Researcher: The target is GrlR, a negative regulator of type III secretion, from Nitrobacteraceae. Where does the 79-residue minibinder sit on it?

Target sequence: MRQGLYKVDFHTVHGTGCGVVYVMDGKMRGGNSAFAFIGSCTGDGDSIKVKISTQRYNDDPSFKALFGIDRITLTLTGREDGDTAEFEGTALQVPGVAFRAVLSRISD

Starting binder: SLSPEEELQEIVEELERRGDDDSLVLASLLKSILRVVKDREKIRRVVEVVRKNRGKDPEEIMRLIVKELPDVMEEIINN

Computed backbone of the complex, before any changes:
């Protein structure tokens, strides 16, 4: 993926959310109001593989965890097209639920 | 002797002391189980899966819980 700061919009049947993530040298680091996003991405031919955790850092109960679990691991595959990248996959803890994310580049 | 809840809490604390990413992921799932699941027998089943698979990687234990205890997982996801 191109280095930069990305807005992340993610969707499941159990909920949606957004946040930001900075991508550099295959590392992904970001978060939103209550969860940190910590992971990595690698190229695989024309596709990109992502392994990323979402983990609570803010104990405020008004910010609910996506699957009721404060720390999950997501395995995603996607493609980058210009300033947009689209990913799909699942959480390790919830393998039967599709997770989709769209990343939109905000800055370098 | 420890109750199933106390046994599971000890397992959580051990995983948190290890501090590696996969151990913390498993600990977080077990903490969600302790918070949501009130049926002692279901908690005992979780403890049994973890104890039977002691020595395996935490990610493998996580996958076994998801596979073997779908009733526990459904309760967490829906609460």

Modeller: Mostly on target loops, around His14, Phe67 to Ile69 and Leu92 to Val97, and on the strand residues Arg71 and Thr73. The binder faces these with helices 2, 4 and 5. All structures and outcomes here are predictions, with no measured affinities behind them.

Researcher: What does Ser28→Arg do in the binder's helix 2?

Modeller: It scores far below the starting design. Ser28 rests against target Arg71, and with arginine the binder has no reliable placement. A long, positive side chain probably crowds and repels Arg71.

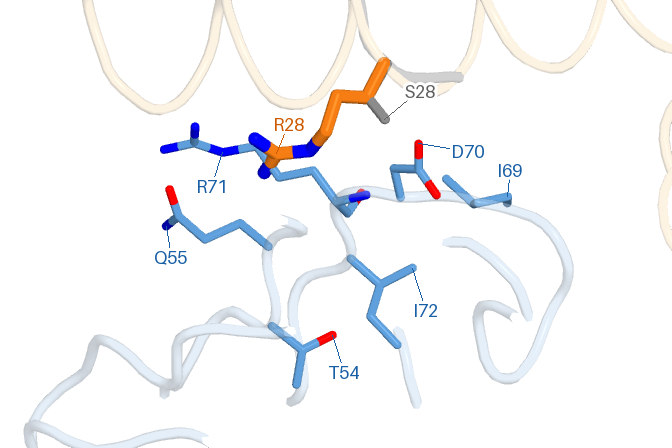
Ser28→Arg laid onto the earlier pose near target Ile69, Asp70 and Arg71, with the old side chain gray, the new one orange and target residues blue. The close-ups each come from a single predicted structure, whose polar contacts are dashed; the discussion ignores those that don't recur across predictions.

Researcher: And Arg63→Asp, in helix 4?

Modeller: Predicted affinity is lower than the starting design's. Arg63 lies against target Leu92, whereas the variant's pose is uncertain. Arginine's long hydrocarbon stem can cover a leucine, which a short, charged aspartate presumably does poorly.

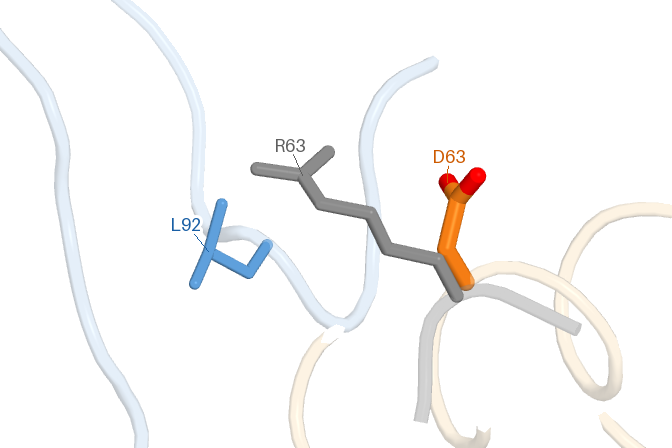
Arg63→Asp beside target Leu92.

Researcher: How does Ser28→Thr fare?

Modeller: It is far inferior to the start by the score, and no dependable pose shows whether the contact with target Arg71 survives. Threonine keeps the hydroxyl but adds a methyl branch, so space may be tight here. That branching also suits helices poorly.

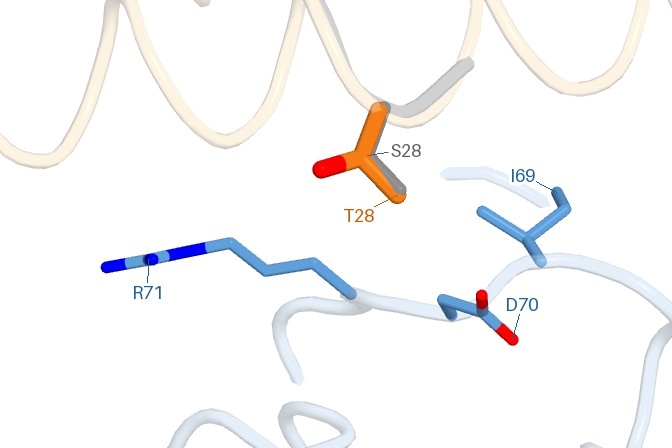
Ser28→Thr laid onto the earlier pose, with target Ile69, Asp70 and Arg71.

Researcher: What about Ile77→Met, in helix 5?

Modeller: It is predicted to impair binding relative to the start. Ile77 nestles against target His14 and Val94, while methionine leaves the pose unsettled. Both side chains are hydrophobic, so isoleucine's compact, branched shape may be what matters.

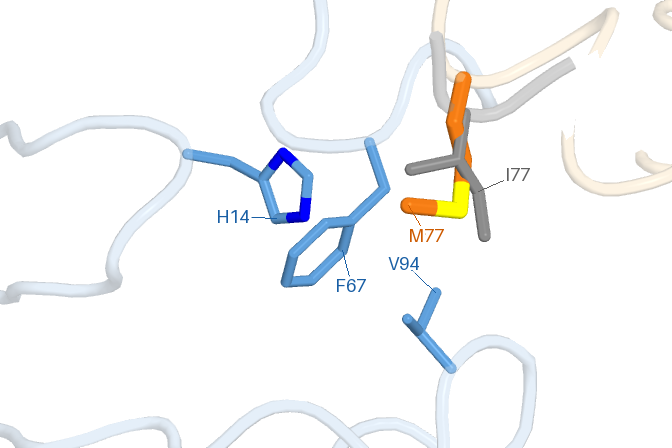
Ile77→Met with target His14, Phe67 and Val94.

Researcher: And Met62→Trp, in helix 4?

Modeller: Predicted affinity is much lower than at the start. Met62 fits against target Leu92 and Gln93, and the tryptophan design cannot be placed with confidence. A large, rigid ring probably cannot settle where the flexible methionine does.

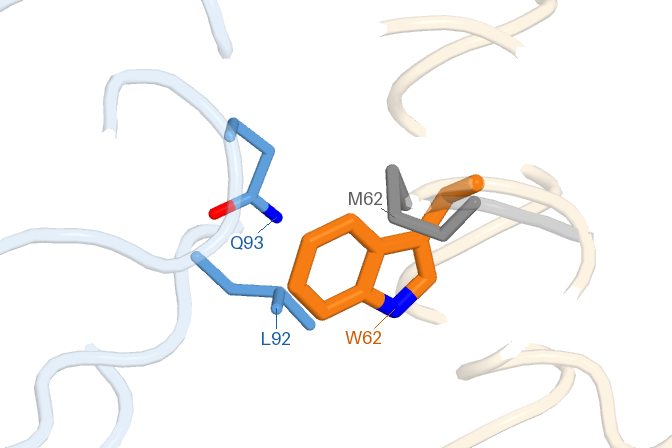
Met62→Trp laid onto the earlier pose beside target Leu92 and Gln93.

Researcher: What happens with Val49→Leu, in helix 3?

Modeller: It scores about level with the start and is not kept. Neither side chain has a consistent contact with the target, which may be why this conservative substitution matters so little.

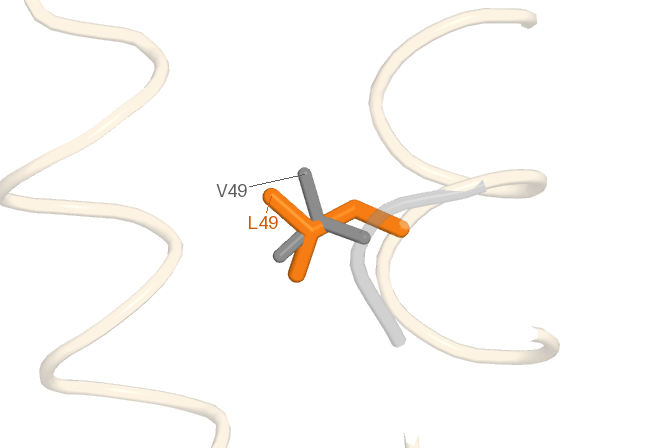
Val49→Leu, with no target residue near enough to draw.

Researcher: And Glu59→Trp, in helix 4?

Modeller: That design scores far below the start. Glu59 forms a salt bridge with target Lys51 and leans on Leu92, but the variant has no trustworthy pose. Tryptophan removes the charge and adds bulk, and this design cannot separate those effects.

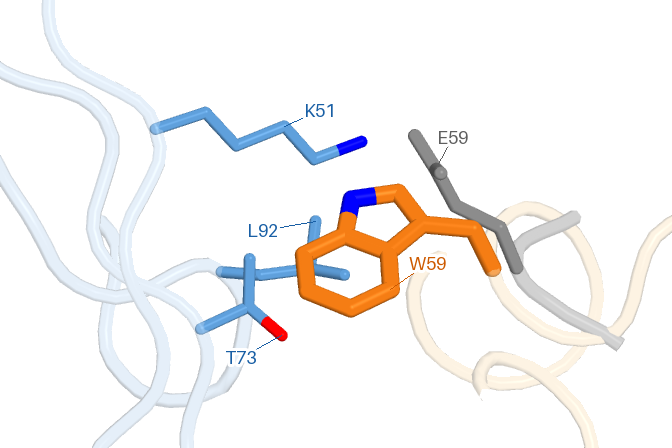
Glu59→Trp laid onto the earlier pose, with target Lys51, Thr73 and Leu92.

Researcher: What does Ser28→Asp do?

Modeller: It is predicted to impair binding greatly compared with the start. An acid might seem a natural partner for target Arg71, which Ser28 touches, yet the pose becomes uncertain. Positive, neutral and negative replacements all fare badly, and all are larger than serine, suggesting a size limit.

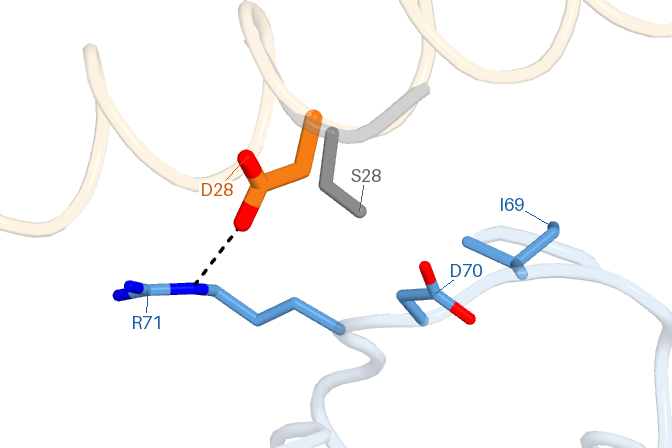
Ser28→Asp near target Ile69, Asp70 and Arg71.

Researcher: How about Leu24→Val, in helix 2?

Modeller: By the score, it is inferior to the start. Leu24 lies along target Arg71, and valine gives no clear placement. Being shorter, it may not reach the arginine's stem, and it is less favorable in a helix.

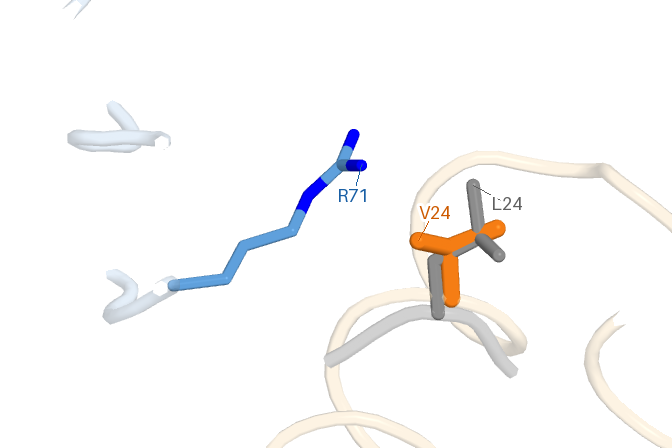
Leu24→Val beside target Arg71.

Researcher: And Ile76→Met, in helix 5?

Modeller: It scores below the start. Ile76 makes a hydrophobic contact with target Ile69, while the methionine design's pose is unreliable. The stiffer isoleucine may offer a better-fitting surface.

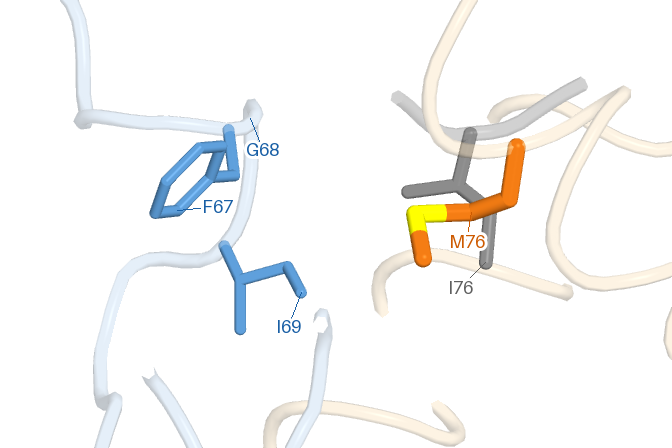
Ile76→Met with target Phe67, Gly68 and Ile69.

Researcher: What comes of Ser32→Glu, in helix 2?

Modeller: Predicted affinity is lower than the start's. Ser32 hydrogen-bonds to the backbone of target Gly68, and with glutamate no convincing pose emerges. A longer, charged side chain may be hard to accommodate so close to that loop.

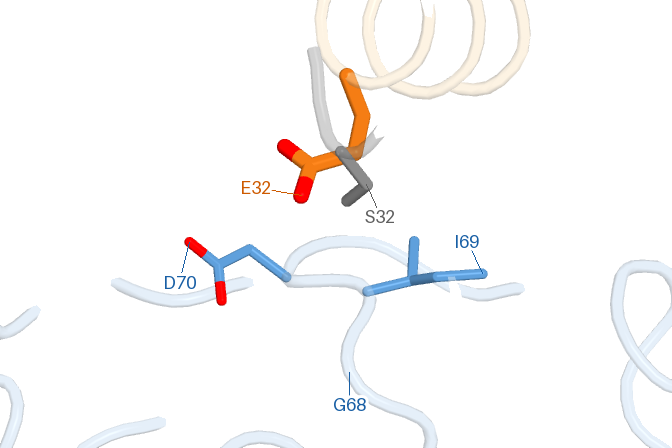
Ser32→Glu near target Gly68, Ile69 and Asp70.

Researcher: And Ser32→Ala?

Modeller: It scores above the start and becomes the best design so far. The hydrogen bond to target Gly68 is gone, and alanine only grazes Gly68 and Ile69, so the contacts alone don't explain the gain. Alanine favors helices and is easier to bury than a hydroxyl. Taken with glutamate, this suggests that smallness matters more here than hydrogen bonding.

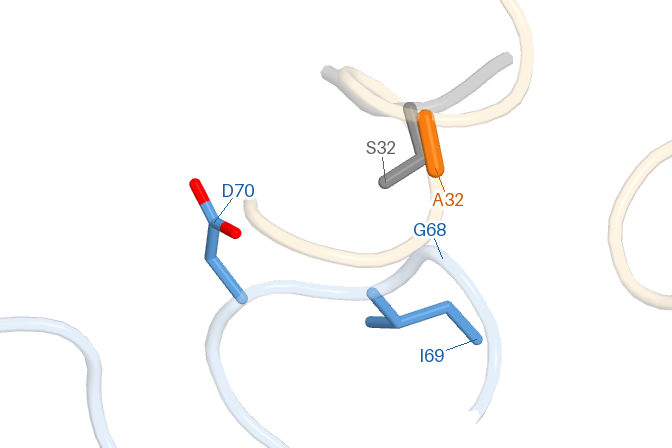
Ser32→Ala near target Gly68, Ile69 and Asp70.

Researcher: With Ala32 carried forward, what does Val25→Asp do in helix 2?

Modeller: It is predicted to improve binding, making this the best design so far. Val25 simply rests against target Arg71. Asp25 forms a salt bridge with it, a hydrogen bond to target Thr73 and a backbone hydrogen bond to target Gln93. Binder Ser28 also gains a hydrogen bond to Arg71's backbone.

Meanwhile, binder Glu59 loses its contacts with target Lys51 and Leu92, and binder Val66 loses its contact with Gln93. The new polar network seems to outweigh these losses. Since Glu59's salt bridge appears dispensable, bulk may have been tryptophan's greater problem there.

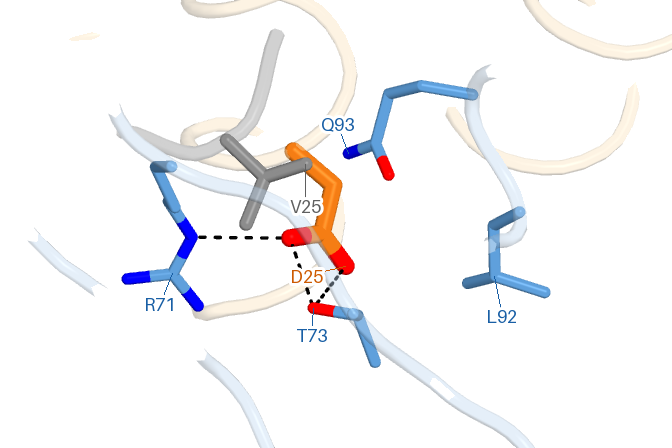
Val25→Asp with target Arg71, Thr73, Leu92 and Gln93.

Researcher: Keeping both substitutions, what about Met73→Ile in the binder's helix 5?

Modeller: It is superior by the score and becomes the best design so far. Methionine brushes target Gln93, and isoleucine lightly touches both Gln93 and Val94. Such faint contacts explain little, though a less flexible hydrophobic side chain might sit more steadily beside that loop.

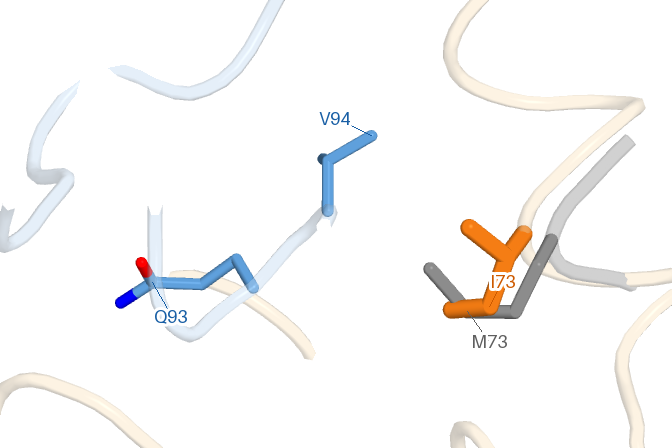
Binder Met73→Ile beside target Gln93 and Val94.

Researcher: With those three in place, how does Ile77→Ala fare?

Modeller: It scores below the best design so far. Isoleucine's packing against target His14 and Val94 gives way to glancing contacts with those residues and Val97. Alanine is probably too small to fill the space, while the methionine result suggests that size alone is not enough.

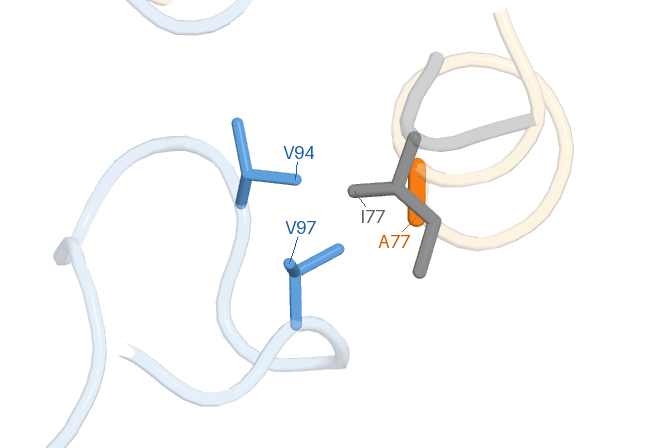
Ile77→Ala, with the old binder laid onto the new pose near target Val94 and Val97.

Researcher: And Ile76→Gly?

Modeller: Predicted affinity is far lower than for the best design so far. Glycine loses the contact with target Ile69 and holds no other, and neighboring binder Ile77 loses target His14. Removing the side chain takes away hydrophobic surface and may also loosen helix 5.

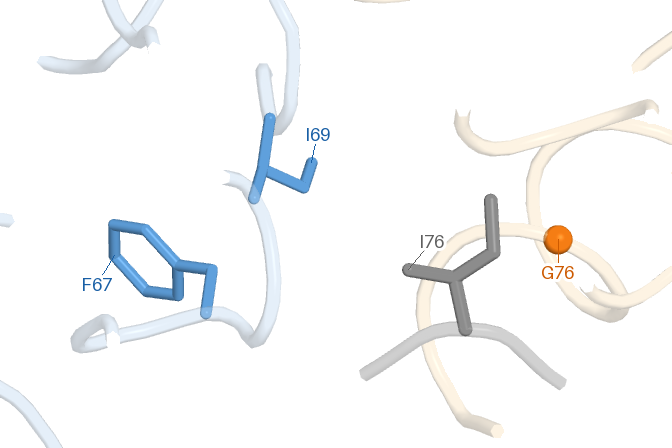
Ile76→Gly with target Phe67 and Ile69.

Researcher: Which design is best overall?

Modeller: The one combining Ser32→Ala, Val25→Asp and Met73→Ile. It scores far above the start, and its interface is confidently predicted.

Final binder: SLSPEEELQEIVEELERRGDDDSLDLASLLKAILRVVKDREKIRRVVEVVRKNRGKDPEEIMRLIVKELPDVIEEIINN

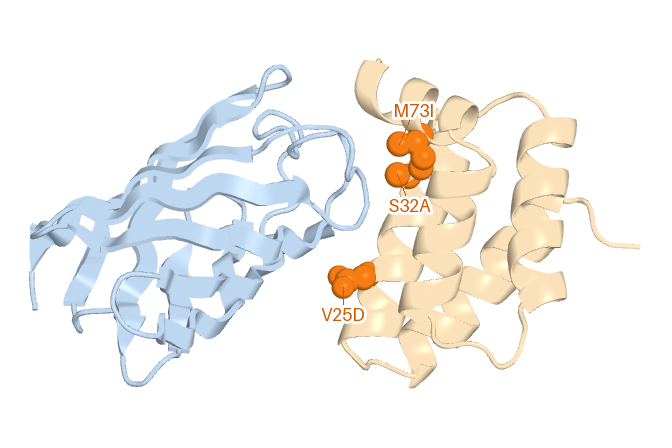
The final complex, with the target pale blue, the binder pale orange and side chains that differ from the start as orange spheres.

Researcher: So what does this target want from a binder?

Modeller: The predictions favor a helix 2 that surrounds target Arg71, with Asp21 and Asp25 forming salt bridges, Leu24 lying alongside and a small Ser28 hydrogen-bonding to its backbone. Further along, Ala32 sits against target Ile69 in the final model, and Arg35 bonds to Gly68's backbone.

They also favor well-fitted hydrophobic contacts with the target's loops: binder Ile76 on Ile69, Ile77 on His14 and Val94, and Met62 on Leu92 and Gln93, with isoleucine at binder position 73. Binder Leu29 and Val66 meet Gln93 and Pro95 respectively, though, like Asp21 and Arg35, they are untested by substitution.

They disfavor larger residues at binder position 28, glutamate at 32, tryptophan at 59 or 62, and shortening Leu24 to valine or Arg63 to aspartate. At 76 and 77, they prefer isoleucine to both methionine and very small residues.